User: The target is a bacterial GlcNAc-PI de-N-acetylase, or possibly one domain of it: MNILVVAAHADDEVLGVGGTILRHIQEGNRVTVAILSEGITSRRATRDEVGMEELERLKNDARQAAEILGSPEIRFFDLPDNRFDGLDLLDIVKPIESLIEEIQPELVYTHFFGDLNIDHVLTARAVLTACRPLPEASVRRILAFEVPSATGWGFPNQPFVPTVFVDVSLTLPAKLKAMEAYRSEIRPYPHPRAVRAIDERARTWGTQVGMAAAEPFVLIRELVP

The starting design is an 81-residue minibinder: GEEEKEEASKILKKALKKYAKEQKKEGKKVTAYSMLKFLQRRAPDFTIADYAKIINKDILKYLDKDYKSEKGYTALVKAAQ

Backbone model:
Amino acid sequence: MNILVVAAHADDEVLGVGGTILRHIQEGNRVTVAILSEGITSRRATRDEVGMEELERLKNDARQAAEILGSPEIRFFDLPDNRFDGLDLLDIVKPIESLIEEIQPELVYTHFFGDLNIDHVLTARAVLTACRPLPEASVRRILAFEVPSATGWGFPNQPFVPTVFVDVSLTLPAKLKAMEAYRSEIRPYPHPRAVRAIDERARTWGTQVGMAAAEPFVLIRELVP
Amino acid sequence: GEEEKEEASKILKKALKKYAKEQKKEGKKVTAYSMLKFLQRRAPDFTIADYAKIINKDILKYLDKDYKSEKGYTALVKAAQ
């Protein structure tokens, strides 16, 4: 089966879907990860002040994380970090549509819309638009993932309440190692993105559903032909 | 101990090989995940490294033709080290 993961920023794919990505590959599926943002401009006054060496280092970290997760294909885009709300929505939708046409995915993962980060929210909206269930559409299932330190830090009336749980007890060690490959994104405990916190969160989700560790998702749409 | 774990590993390797042959005989897919899950259900206290020692080259030949399934196993073993 062809699977597409659409993440706004580098490391979102590992935080939300890392254990599940490796499991899909171990099950014989083809996984493509799209990273829409070019990287780290939110830490600088303007996009032009972003060091080209820092951007290339982040992409190399993403490739190392991907290798740890079973070598999914990675597609980098160059949308402005933390400034997706400065774009027409169509500028986000069109590259996703082109990728869907090329890959013909049956399963798509993207952000949950109840999120503090506007880029995550706009990505979720754009993916749903690109995946509209027209005749001949390949997409049968859309799952929304959480990102610690962003999902659930939004408005209280938009809680992340997962309805799909993937057992990642066999792939959690690889998820944690992939997070460590993102060297500039490592945070000390008790930050919600600390490696220990990510481990604890996966195990906590797992025990709510009788698994040793889980990655949770919200089912957005499923078409059963 | 290590001696008990090594003996259990030999038993598990035989059982895994039989499981893989039976799955193929029934026309069922044999994947890196299905092998790891088989071992996890029977030896949940073993580490990923322990499972990797059991799933050697002789057993990997039972994987379906999907090269990605084997790559996923290799990546998991590397990450567990």

Where do they meet?

Advisor: The site spans the target's helical residues L22, R23, I25 to E27, E67, I68, P173, A174 and K177, strand residue D167, and loop residues G28, G70 and S169 to T171. The binder faces it mainly with its second, third and fifth helices. Every structure and outcome here is computed rather than measured.

User: For predicted binding, is Y67E in the binder an upgrade or a downgrade?

Advisor: An upgrade, so it becomes the best design so far. Neither tyrosine nor glutamate at this fifth-helix position touches the target consistently, so the contacts don't explain the gain.

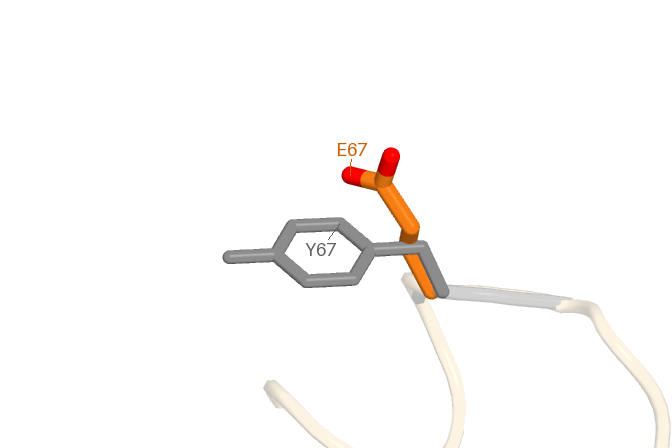
Y67E, with no target residue near enough to draw; close-ups show old side chains in gray, new ones in orange and target residues in blue. The close-ups each come from a single predicted structure, whose polar contacts are dashed; the description keeps to bonds found in a majority of the models.

User: Would A32G with L76N be expected to raise or lower binding?

Advisor: Raise it, most likely, and both substitutions carry forward. In the second helix, position 32 loses its contact and backbone hydrogen bond with the target's Q26. In the fifth, L76 rests against the target's L22 and L170, whereas N76 touches L22 and hydrogen-bonds to Q26 and the backbone of L170. The binder's I48 also reaches the target's P173. An amide tying together two parts of the site plausibly helps, though the substitutions are not tested separately.

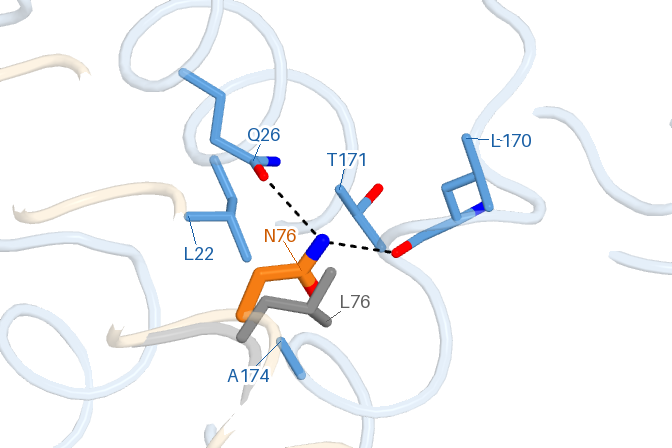
L76N beside the target's L22, Q26 and L170.

User: Should I expect S69G with G72Y to boost binding?

Advisor: No, expect a steep decline, with no reliable placement of the binder. In the best design so far, S69 hydrogen-bonds to the backbone of the target's Q26, while G72 grazes L22, I25, Q26 and G70. Glycine removes the serine hydroxyl, and tyrosine may be too bulky for that space. Either could be responsible.

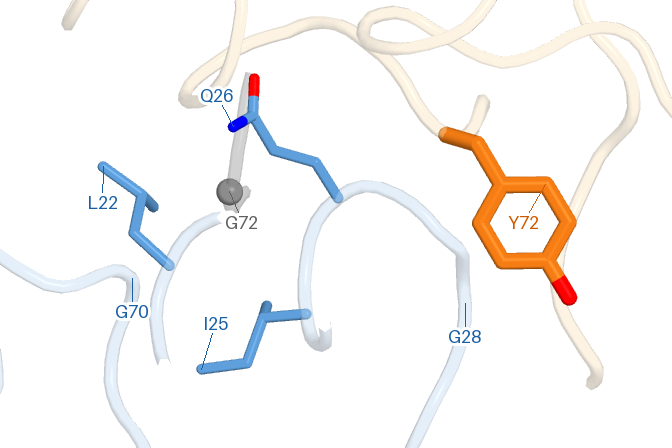
G72Y overlaid on the earlier pose, near the target's L22, I25 and Q26.

User: Does K37R with S69D strengthen or weaken the modelled complex?

Advisor: It weakens it greatly. Like the lysine, R37 forms a salt bridge with the target's D167 and lies against L170. D69, however, trades serine's hydrogen bond to the Q26 backbone for one to the G28 backbone. That makes position 69 the likelier culprit, without clearing the arginine.

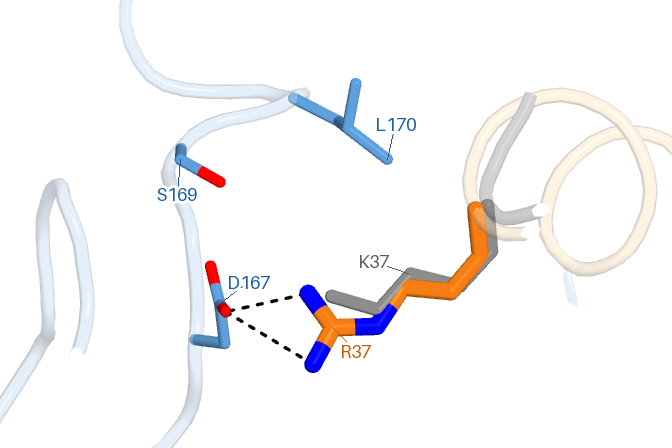
K37R beside the target's D167, S169 and L170.

User: True or false: the D66E variant is predicted to bind less tightly than the best design so far.

Advisor: True. Either acid in this binder loop only brushes the target's G28. Elsewhere, the binder's T31 and G32 gain contacts with the target's E27 and Q26, while I48 loses P173 and Y51 loses L170. The longer side chain may shift the binder at the expense of hydrophobic contact.

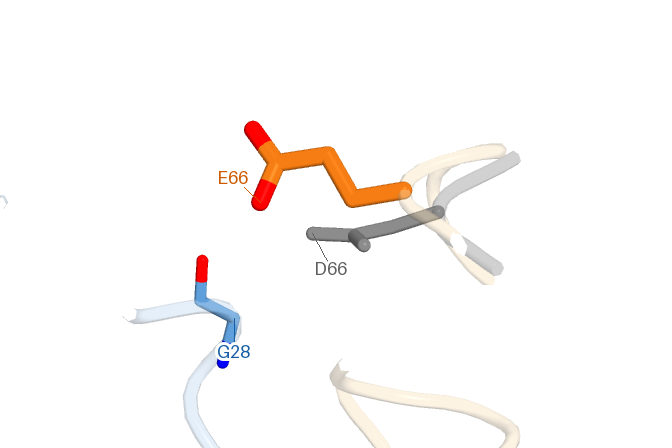
D66E near the target's G28.

User: Q40E: keep or toss, going by predicted binding?

Advisor: Toss; it worsens sharply. Q40, in the second helix, hydrogen-bonds to the target's S169 and leans on L170. Glutamate still touches L170, but loses the hydrogen bond and puts a negative charge near the target's D167. The binder's Y51 also leaves L170. Since the two side chains are similar in shape, charge and hydrogen bonding probably account for the loss.

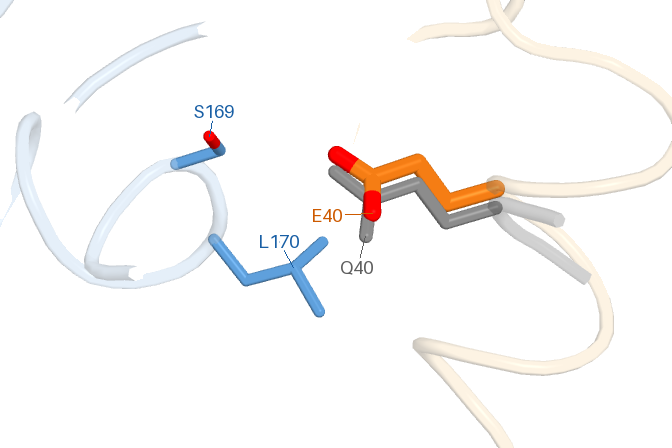
Q40E beside the target's S169 and L170.

User: Is I48P with K68V a predicted upgrade or downgrade?

Advisor: A large downgrade. P48 keeps isoleucine's contacts with the target's L170 and P173, but proline may distort the third helix. V68 meets the target's I25 and G28, removing lysine's like-charge approach to R30. Meanwhile, the binder's N76 no longer nestles against L22 and Q26, and K37 slips off L170. The blame cannot be assigned to one substitution.

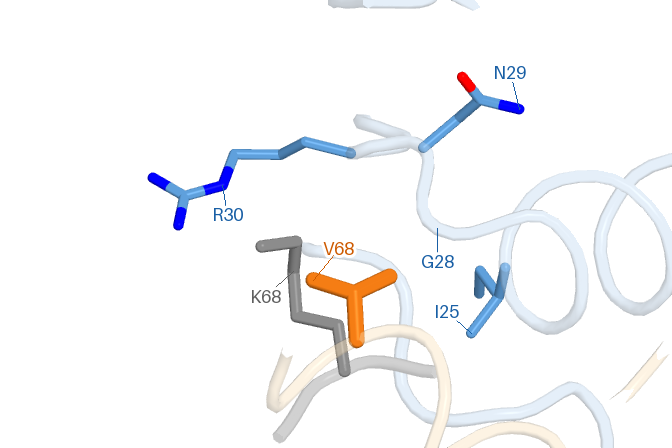
K68V near the target's I25, G28 and R30.

User: Would A79Y be expected to raise or lower binding?

Advisor: Neither; it would likely stay about the same, so alanine remains. A79, in the fifth helix, touches the target's A174 and makes a backbone hydrogen bond to K177. Tyrosine gives these up and rests on the target's I68, apparently an even exchange.

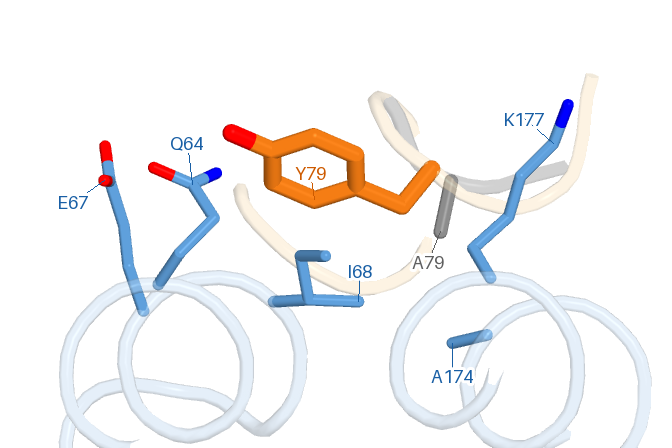
A79Y among the target's I68, A174 and K177.

User: Should I expect Q81D to boost binding?

Advisor: No, expect a decline. The binder's terminal glutamine hardly reaches the target's K177, whereas aspartate makes a backbone hydrogen bond to it. That looks helpful, so the contacts leave this loss unexplained.

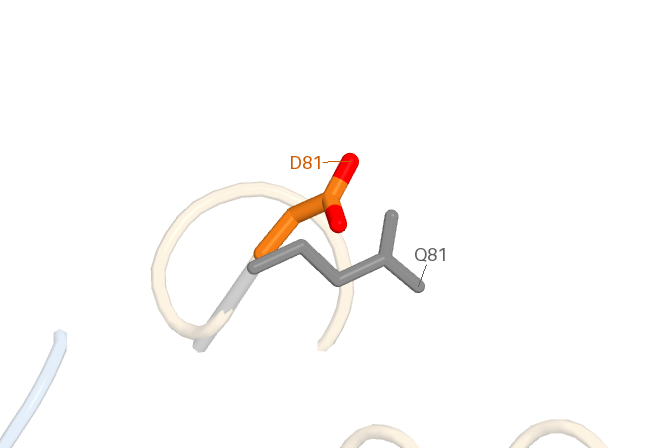
Q81D, with no target residue near enough to draw.

User: Does N76E with K78M strengthen or weaken the predicted complex?

Advisor: It weakens it severely, leaving no dependable binding geometry. K78 only skims the target's K177, while N76 hydrogen-bonds to Q26 and the L170 backbone. Glutamate is longer, charged and unable to donate a side-chain hydrogen bond, so I suspect position 76, though the methionine could contribute.

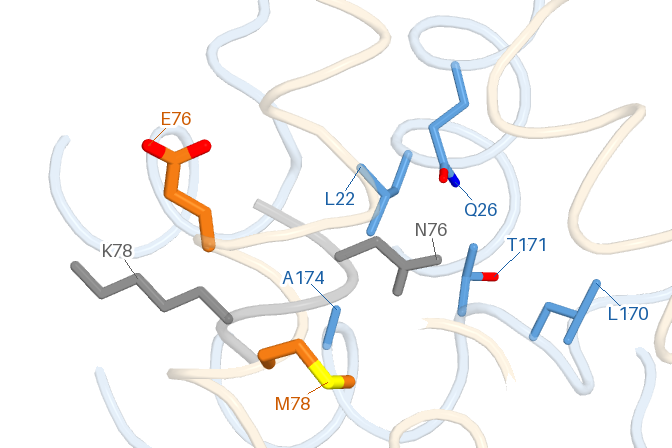
N76E and K78M overlaid on the earlier pose, near the target's L22, Q26 and L170.

User: True or false: K68S with G72A is predicted to bind less tightly than the best design so far.

Advisor: False; it is predicted to bind more tightly, and both carry forward. Serine removes the positive charge beside the target's R30 and lightly touches I25. Alanine turns glycine's glancing contact into a close fit against I25 and Q26, and the binder's A80 gains the target's P173. Less repulsion, a small gap filled and alanine's preference for helices could all contribute.

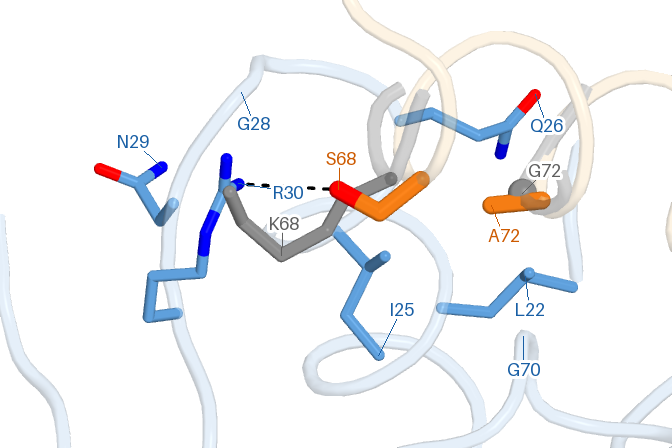
G72A and K68S near the target's I25, Q26 and R30.

User: S69E with A72L: keep or toss, for predicted binding?

Advisor: Toss; it falls far below the best design so far, and the binder's position becomes uncertain. Glutamate replaces the serine that bonds to the backbone of the target's Q26, and leucine may crowd I25 and Q26 where alanine fits. Both are plausible causes.

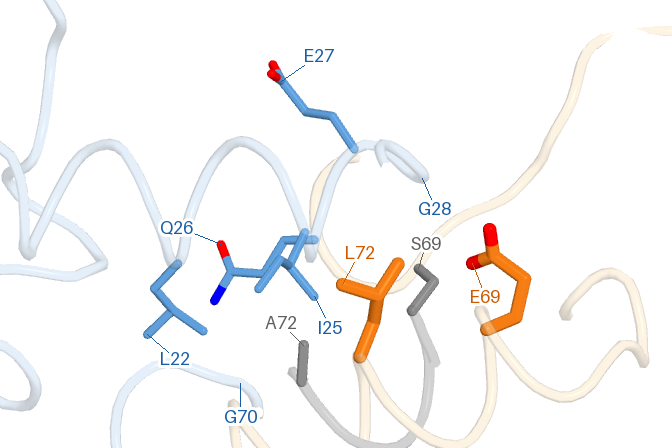
A72L and S69E near the target's I25, Q26 and E27.

User: On this background, is D66E a predicted upgrade or downgrade?

Advisor: A downgrade, and this time a large one. The faint contact with the target's G28 fades, and the binder's A80 loses P173. These small changes hardly explain the size of the drop, but aspartate comes out ahead on both backgrounds, perhaps because it suits the loop's shape.

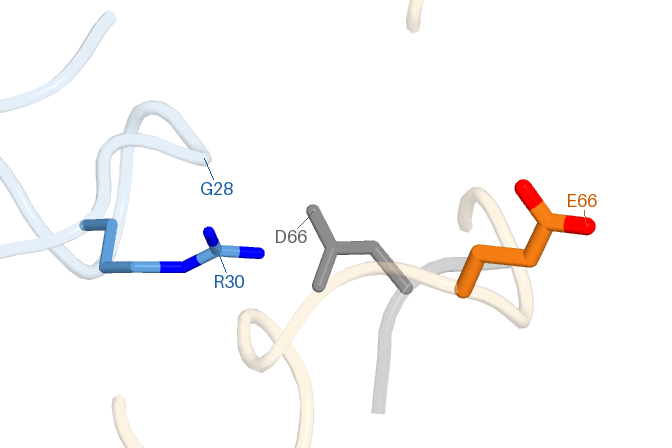
D66E near the target's G28 and R30.

User: Would Q40I with N76I be expected to raise or lower binding?

Advisor: Lower it drastically, most likely; no convincing complex emerges. Isoleucine side chains cannot replace the hydrogen bonds from Q40 to the target's S169, or from N76 to Q26 and the L170 backbone. Although both positions border target leucines, they seem to need polar groups, at least between them.

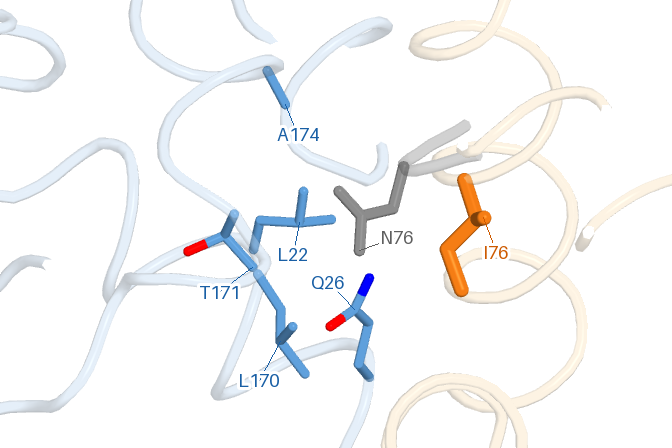
N76I beside the target's L22, Q26 and L170.

User: Should I expect Q40L with A72I to boost binding?

Advisor: No, expect a major decline, with the binder's placement unresolved. Leucine gives up the side-chain hydrogen bond to the target's S169, and branched isoleucine may overfill the space against I25 and Q26. Tyrosine, leucine and isoleucine at 72 all accompany large losses, though always alongside another substitution.

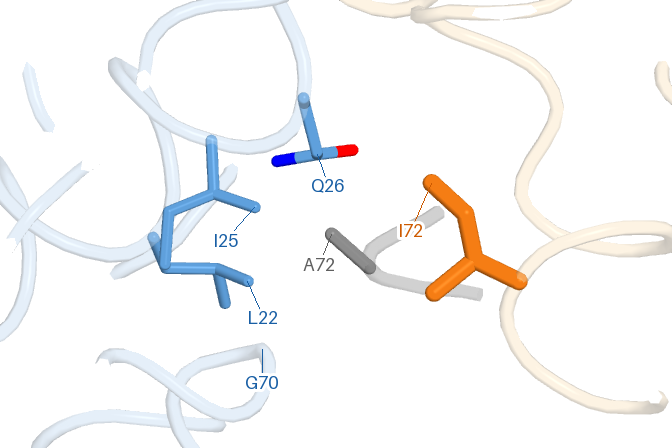
A72I overlaid on the earlier pose, near the target's L22, I25 and Q26.

User: Does A72G with N76L strengthen or weaken the modelled complex?

Advisor: It weakens it substantially. Both positions revert to their starting residues. G72 loosens the fit against the target's I25 and Q26, while L76 touches L22, Q26, L170 and T171 without asparagine's hydrogen bonds. The binder's S68 gains bonds to the target's backbone, but I48 and A80 lose P173, and Y51 loses L170. This supports A72 and N76 as a pair, without dividing the credit.

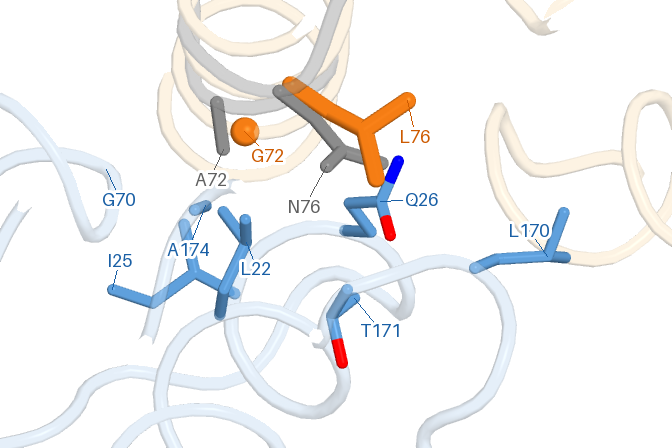
N76L and A72G near the target's I25, Q26 and L170.

User: True or false: L36F with A80V is predicted to bind less tightly than the best design so far.

Advisor: True, and by a wide margin, with no trustworthy arrangement of the complex. The binder's L36 sits against the target's L170, and A80 against P173. Both replacements stay hydrophobic but add bulk, so one or both spots may lack spare room.

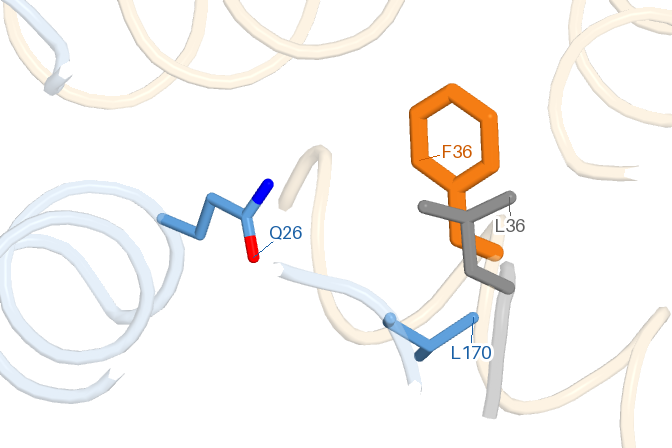
L36F beside the target's Q26 and L170.

User: Y33S with I48L: keep or toss, as far as predicted binding goes?

Advisor: Toss; it worsens greatly, and the binder finds no clear position. Y33, in the second helix, hydrogen-bonds to the target's R23 and spreads across R23, Q26, E27 and L170. Serine is too short to cover that surface, which probably matters most, although leucine at 48 may also fit L170 and P173 differently.

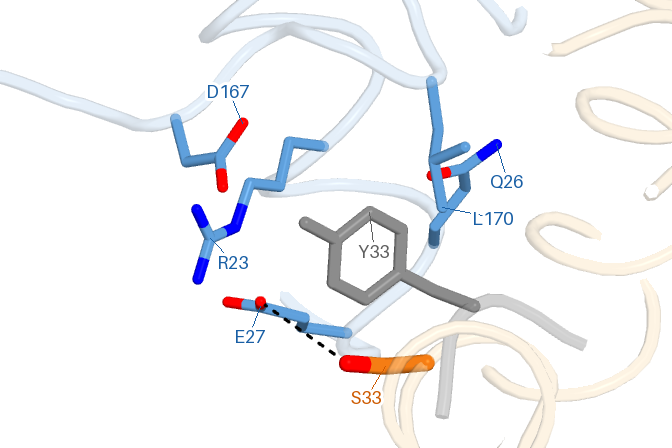
Y33S near the target's R23, Q26, E27 and L170.

User: Which design comes out best overall?

Advisor: The one combining A32G, Y67E, K68S, G72A and L76N. Its predicted binding is far better than the starting design's, and its interface is modelled with confidence: GEEEKEEASKILKKALKKYAKEQKKEGKKVTGYSMLKFLQRRAPDFTIADYAKIINKDILKYLDKDESSEKAYTANVKAAQ

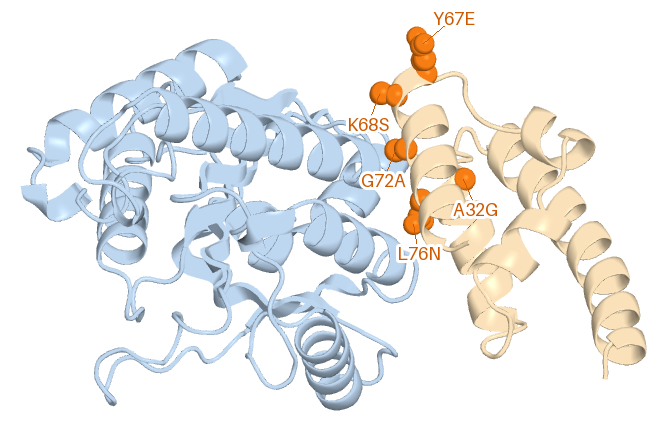
The final complex, with the target pale blue, the binder pale orange and side chains that differ from the start as orange spheres.

User: What does this target want from a binder?

Advisor: The predictions favor a close hydrophobic fit around the target's L170, supplied by the binder's Y33, L36, I48 and Y51, with Y33 also reaching R23. Around that sit specific polar contacts: lysine at 37 pairing with the target's D167, neutral glutamine at 40 bonding to S169, serine at 69 bonding to the Q26 backbone, and asparagine at 76 linking Q26 with the L170 backbone.

They also favor alanine at binder position 72 against the target's I25 and Q26, and at 80 against P173, along with serine at 68, glutamate at 67 and aspartate at 66. Position 79 accepts alanine or tyrosine.

The clearest thing to avoid is negative charge at 40, near the target's D167, followed by glutamate at 66 and aspartate at 81. The paired substitutions argue more tentatively against bulk at 36, 72 or 80, proline at 48, shrinking Y33, replacing S69, or exchanging the amides at 40 and 76 for hydrophobic side chains.